Student: The target is flavodoxin from Actinomycetes: MRILVVFESMFGATEEVAKAIGKGLAGAASPEVVNVDEAPRDLTGVGLLVVGGPTHVHGMSRRATRKSAADQVDYPTRSRTGVREWLDSLDEVPAKLAAAAFDTRIDKPRVFTGAASLGVAKRLRRHGCRLVLPAESFFVGTESIDAGPEPGEPERAEAWGAALGAALVRAGS
The starting minibinder is: QSLEEDFRRFARKVELLVRLYSEYGDEVDDEDFEEFMKKHGVDPDKFLEEYDEDLKRFGSYREFFRRFFRRRR

Computed backbone of the complex, before any changes:
Amino acid sequence: MRILVVFESMFGATEEVAKAIGKGLAGAASPEVVNVDEAPRDLTGVGLLVVGGPTHVHGMSRRATRKSAADQVDYPTRSRTGVREWLDSLDEVPAKLAAAAFDTRIDKPRVFTGAASLGVAKRLRRHGCRLVLPAESFFVGTESIDAGPEPGEPERAEAWGAALGAALVRAGS
Amino acid sequence: QSLEEDFRRFARKVELLVRLYSEYGDEVDDEDFEEFMKKHGVDPDKFLEEYDEDLKRFGSYREFFRRFFRRRR
Repeated sequence: MRILVVFESMFGATEEVAKAIGKGLAGAASPEVVNVDEAPRDLTGVGLLVVGGPTHVHGMSRRATRKSAADQVDYPTRSRTGVREWLDSLDEVPAKLAAAAFDTRIDKPRVFTGAASLGVAKRLRRHGCRLVLPAESFFVGTESIDAGPEPGEPERAEAWGAALGAALVRAGS
Repeated sequence: QSLEEDFRRFARKVELLVRLYSEYGDEVDDEDFEEFMKKHGVDPDKFLEEYDEDLKRFGSYREFFRRFFRRRR
């Protein structure tokens, strides 16, 4: 079974979460953890699709918010395009493809930040995917623009990955 | 602009977002956000650009968040 974890990451925190999710999934199969910039548009043979990105003010990133974030540093961001654009570009998605959505965000009430995973989940459903767990948020620090996941969040992401693998086995049976 | 004026503008944006979540519930996505903002004559992209900056400045103030939540109740 082919497992694909597609991430968008500006400064690394979402990439760390995606890799931790991949570690949790590795007990079930060998996951491919890929940057959205290099994610395939042909999902033939994929048995689980996991998609996640940073929350950019009440949703998935947009061209303007990515530019705003990139302008705050003097080095290239990890991803140049976003999961919104990638999801909108998919033509053919296997029927009832098992899927899951995640995001990263600061640890504030959702009314202040939104949660990008909700938009990801909606688009996955729109493509006919079957979501195997509720959309999930992982929290990142605020001490610097490149702050990583909050303490315990990599472990929680790994546990969520293991839960995805378990949920996939139950659904497949 | 003065810090106080900037804070008031941030508070007004948060009040609009509170209305959004009251109308749409806790699982507001980006499409719900855009629909709500357009319905209220607000450019979603301009709102987000300004709000992102305001949140960075004021989003770590514990007292603001505590008072805001109490005001909702």
All structures and effects on binding here are computed, with nothing measured.

The first step changes binder phenylalanine 65 to isoleucine and phenylalanine 69 to glutamate. Both touch target Phe112, and Phe65 also meets target Lys108. Should binding rise or fall?

Tutor: Neither, by prediction, so the starting design remains the current lead. Ile65 keeps only the Phe112 contact and Glu69 has no stable partner, suggesting these rings are dispensable here.

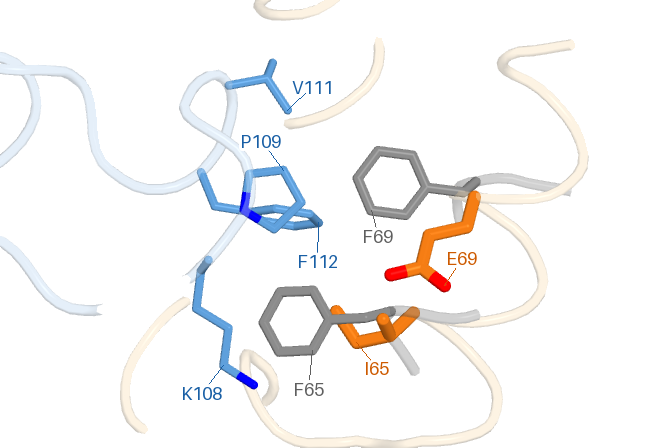
Phenylalanine 65 to isoleucine and phenylalanine 69 to glutamate (old gray, new orange), with target Lys108 and Phe112 (blue). In every panel, a dashed line is a polar contact in that particular model; the text follows the consensus of the predictions, so the two can differ.

Student: Binder Tyr21 touches target His58, Arg110 and Val111, and hydrogen-bonds to Arg110's backbone. How does tyrosine 21 to phenylalanine alter the interaction?

Tutor: The modelled interaction is essentially unaltered, and the lead stays. The ring keeps those neighbours, so the hydroxyl apparently adds little.

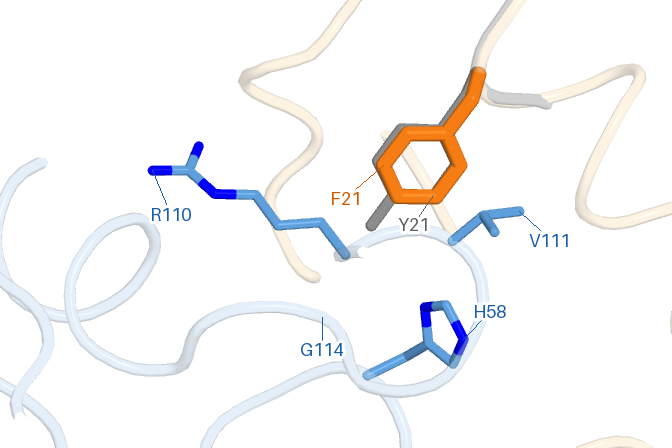
Tyrosine 21 to phenylalanine, with target His58, Arg110 and Val111.

Student: Binder Asp30 forms salt bridges with target Arg84 and Arg123. What happens with aspartate 30 to tryptophan?

Tutor: Predicted binding decreases, so aspartate stays. No reliable bound arrangement emerges, but a bulky neutral ring presumably cannot replace that charge pairing.

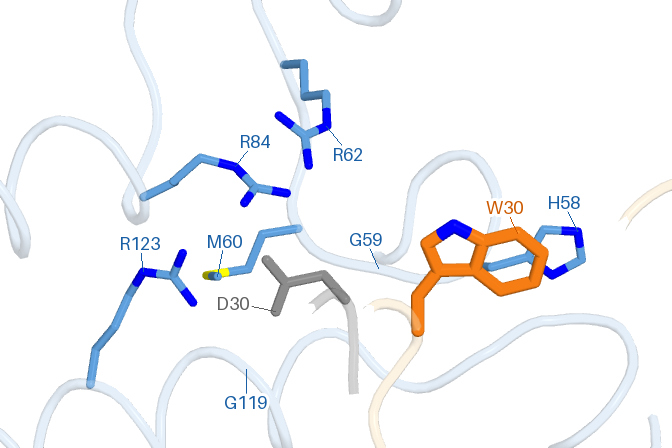
Aspartate 30 to tryptophan, with target Arg84 and Arg123.

Student: Should we expect improvement from tyrosine 21 to phenylalanine plus valine 28 to proline, at a loop position grazing target Leu118?

Tutor: No, expect no meaningful difference; neither is kept. Phe21 again retains the packing without the hydrogen bond, and proline just brushes Leu118.

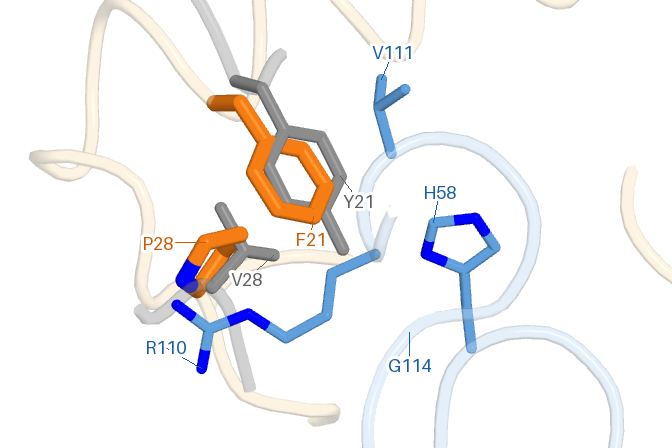
Tyrosine 21 to phenylalanine and valine 28 to proline, with target His58 and Arg110.

Student: Aspartate 30 to threonine alters that arginine-binding position, while tyrosine 51 to phenylalanine replaces a residue touching target Phe112 and hydrogen-bonding to its backbone. Would the pair raise or lower binding?

Tutor: Lower it, by prediction, so both are dropped. The binder's placement is uncertain. Losing Asp30's charge would fit the tryptophan result, though either change could be responsible.

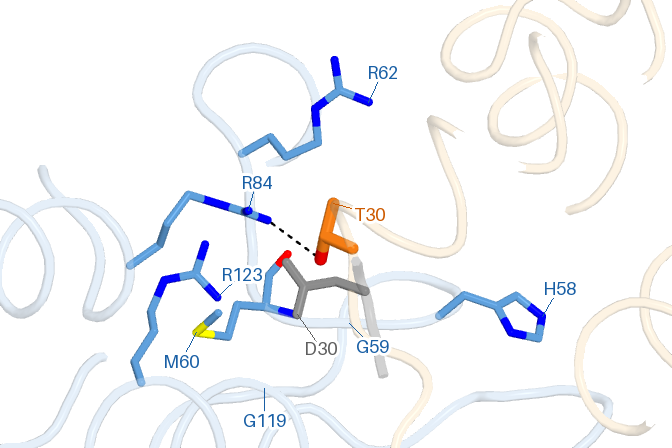
Aspartate 30 to threonine, with target Arg84 and Arg123.

Student: Binder Glu34 pairs with target Arg62, and binder Phe69 rests against target Phe112. How do glutamate 34 to aspartate and phenylalanine 69 to glutamate affect the interaction?

Tutor: The computed interaction is enhanced, making this the current lead. Asp34 keeps the salt bridge, binder Asp45 also pairs with Arg62, and Glu69 touches target Pro109. More acid around that arginine may help, but neither change is isolated.

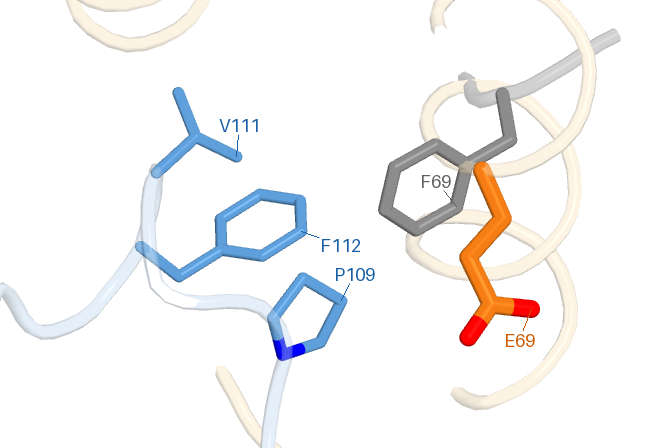
Phenylalanine 69 to glutamate, with target Pro109 and Phe112.

Student: Binder Leu17 touches target His58, and binder Phe64 touches target Phe112. What happens with leucine 17 to phenylalanine and phenylalanine 64 to valine?

Tutor: Predicted binding decreases, so the lead stands. Phe17 still meets His58, but Val64 has no lasting contact. Binder Glu27 and Phe33 lose target Leu118 and His58, respectively. Perhaps the altered sizes disturb neighbouring packing.

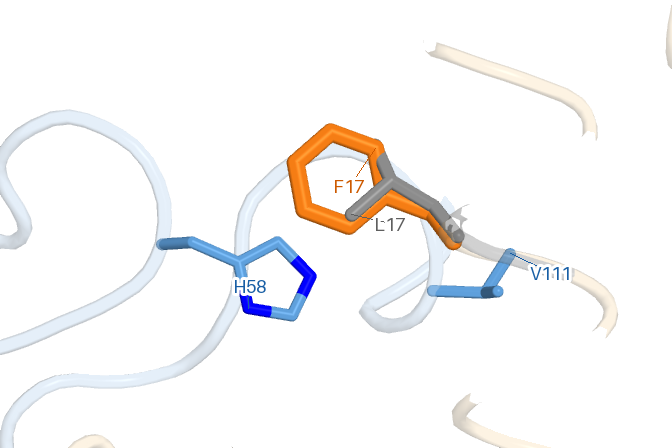
Leucine 17 to phenylalanine, with target His58 and Val111.

Student: Binder Asp29 touches target Leu118 and pairs with target Lys122; binder Asp52 touches target Val57. Should aspartate 29 to glutamine with aspartate 52 to tryptophan improve things?

Tutor: No, expect a decline; both are discarded. The complex cannot be modelled confidently, so lost charge and added bulk are only possible explanations.

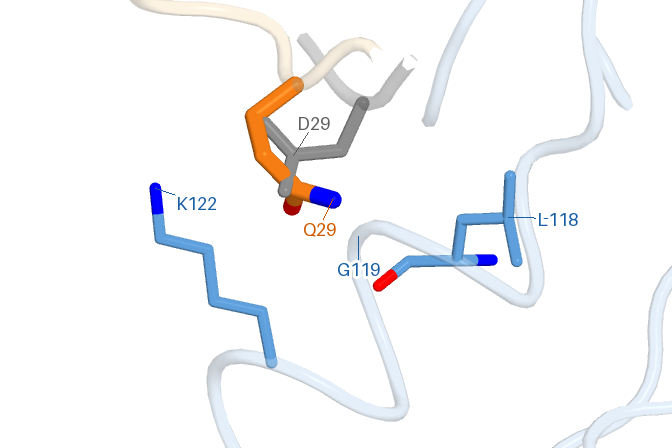
Aspartate 29 to glutamine, with target Leu118 and Lys122.

Student: In the current lead, binder Tyr21 has its earlier contacts plus a hydrogen bond to target His58. Would tyrosine 21 to phenylalanine raise or lower binding?

Tutor: Raise it greatly, by prediction, and it is kept. Phe21 lies against target His58, Arg110 and Val111. Binder Asp30 gains target Met60, while binder Asp26 loses its backbone hydrogen bond to Arg110. This change was neutral before, so its benefit seems to depend on binder Asp34, Glu69 or both. The contacts don't explain why.

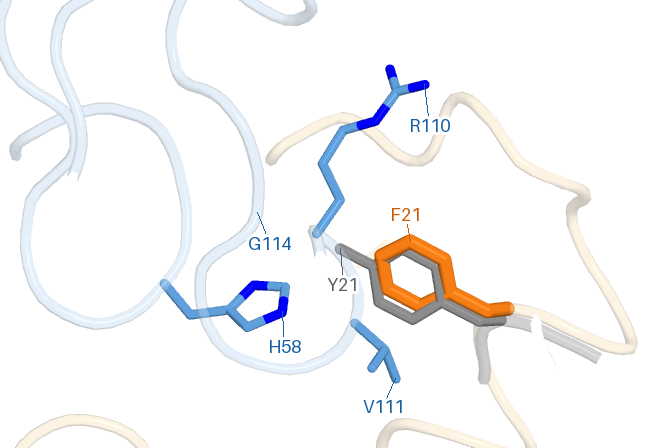
Tyrosine 21 to phenylalanine, with target His58, Arg110 and Val111.

Student: Binder Leu55 skims target Val57, and binder Phe68 touches target Phe112. How do leucine 55 to methionine and phenylalanine 68 to tyrosine alter the interaction?

Tutor: The modelled interaction is enhanced, and both join the lead. Met55 reaches target Lys108, and Tyr68 keeps Phe112. Binder Asp26 regains its bond to target Arg110, binder Glu27 pairs with that arginine, and binder Arg71 meets target Val111. Methionine's flexible reach may help, though the credit belongs to the pair.

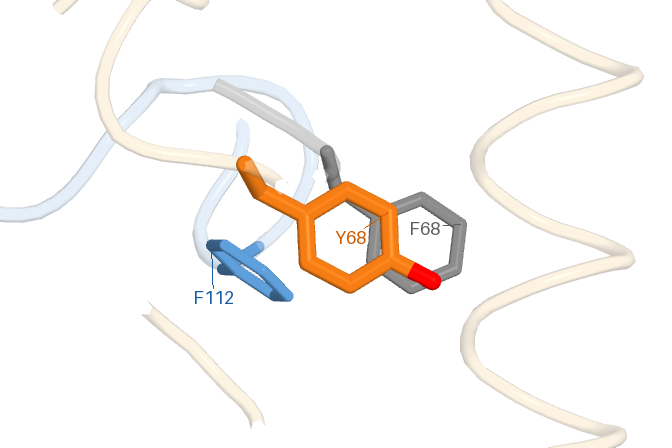
Phenylalanine 68 to tyrosine, with target Phe112.

Student: Binder Phe33 touches target His58. Binder Arg72 lies against target Arg110 despite their like charges, their backbones hydrogen-bonded. What happens with phenylalanine 33 to leucine and arginine 72 to tyrosine?

Tutor: Predicted binding decreases sharply; neither is kept. Leu33 retains His58, but Tyr72 finds no stable partner. Despite some gains elsewhere, binder Glu27, Asp30 and Leu48 lose target Arg110, Met60 and His58, respectively, suggesting a widespread disturbance.

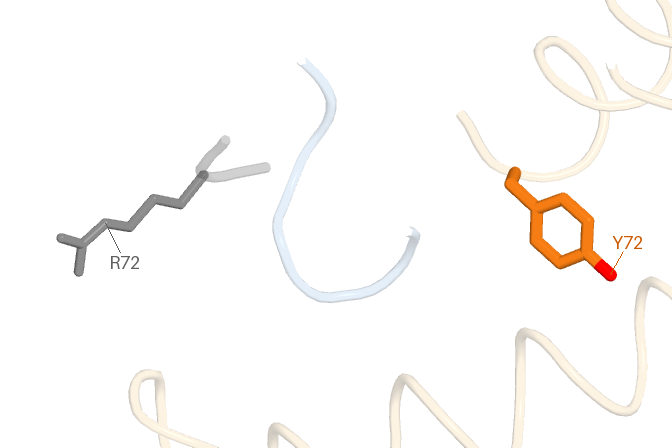
Arginine 72 to tyrosine, with the old binder overlaid on the new pose.

Student: Binder Val28 only grazes target Leu118. Should valine 28 to proline alone improve the design?

Tutor: No, expect much the same, so valine stays. Proline also grazes Leu118, and binder Tyr51 gains target His58. Binder Asp26 and Glu27 lose their bonds to target Arg110, and binder Arg71 loses target Val111, so those links appear expendable.

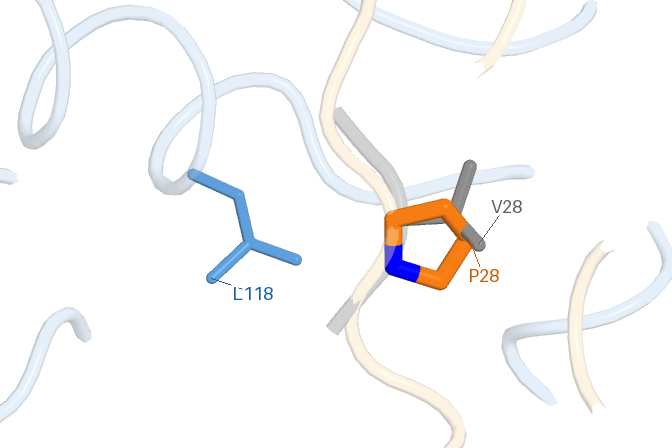
Valine 28 to proline, with target Leu118.

Student: Would valine 28 to proline raise or lower binding together with arginine 72 to tyrosine, replacing target Arg110's neighbour?

Tutor: Lower it greatly, by prediction; the lead holds. Pro28 still brushes target Leu118. Tyr72 keeps the backbone bond and touches target Pro109 and Val111, but binder Glu27, Asp30 and Leu48 again lose their contacts with target Arg110, Met60 and His58. Proline alone was neutral, which implicates the tyrosine, perhaps through shifting how the binder sits.

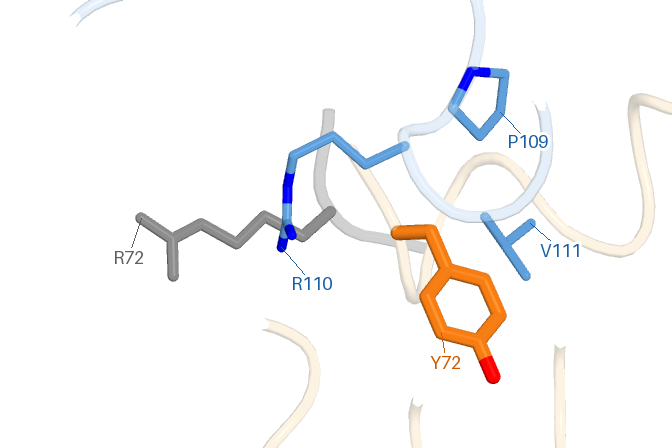
Arginine 72 to tyrosine, with target Pro109, Arg110 and Val111.

Student: Binder Asp52 touches target Val57, and binder Phe65 touches target Phe112. How do aspartate 52 to glycine and phenylalanine 65 to isoleucine affect the interaction?

Tutor: The computed interaction is diminished, so both are dropped. Gly52 hardly reaches Val57, Ile65 loses Phe112, and binder Arg72 loses its backbone bond. Isoleucine was tolerated earlier in another setting, so glycine loosening its helix is plausible but unproven.

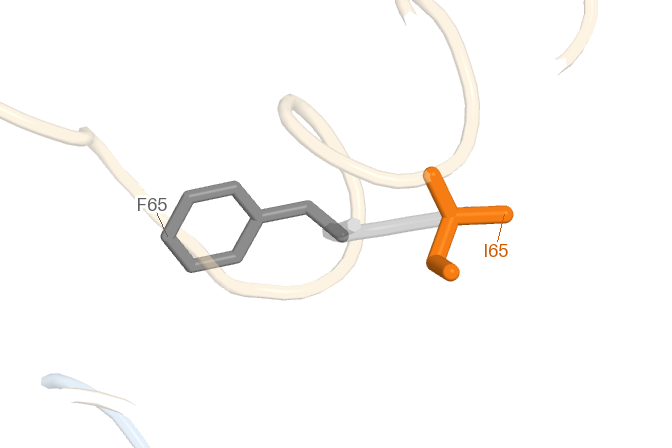
Phenylalanine 65 to isoleucine, with the old binder overlaid on the new pose.

Student: What happens with phenylalanine 33 to leucine alone, replacing that ring against target His58?

Tutor: Predicted binding decreases, so phenylalanine stays. Leu33 still touches His58, but binder Asp30 loses target Met60, and binder Leu48 loses target His58 and Arg62. The ring probably supports the surrounding packing.

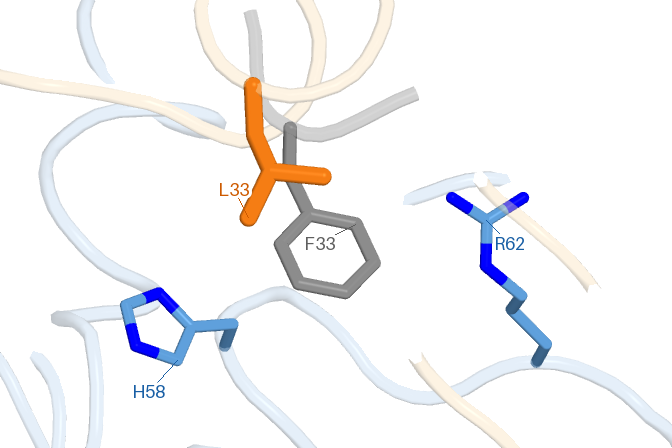
Phenylalanine 33 to leucine, with target His58 and Arg62.

Student: Which design is best overall?

Tutor: The current lead, carrying Phe21, Asp34, Met55, Tyr68 and Glu69. Its interface is confidently modelled, and it is predicted to bind far better than the start: QSLEEDFRRFARKVELLVRLFSEYGDEVDDEDFDEFMKKHGVDPDKFLEEYDEDMKRFGSYREFFRRYERRRR

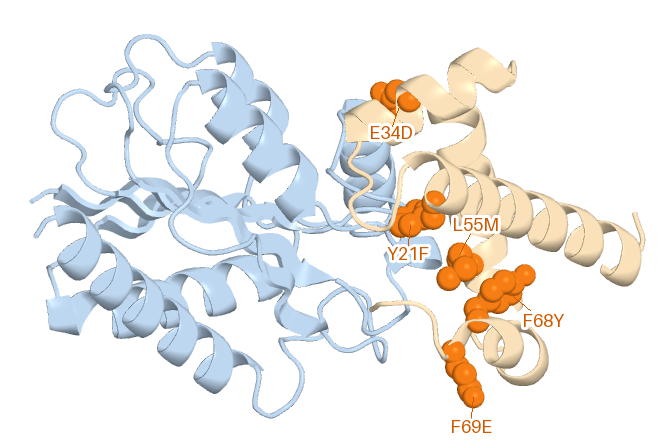
The final complex, with the target pale blue, the binder pale orange and changed side chains as orange spheres.

Student: What does this target want from a binder?

Tutor: The predictions favor acidic side chains at binder positions 29 to 32 and 34, facing target Arg62, Arg84, Lys122, Arg123 and Arg126. They favor phenylalanine at 33 against target His58, and at 21 once binder Asp34 and Glu69 are present. Binder Met55 and Tyr68 together suit target Lys108 and Phe112, while arginine at 72 is preferred beside target Arg110 despite its charge.

They disfavor tryptophan at 30, leucine at 33 and especially tyrosine at 72. Paired changes also caution, less specifically, against removing the aspartates at 29 and 52 or resizing positions 17 and 64.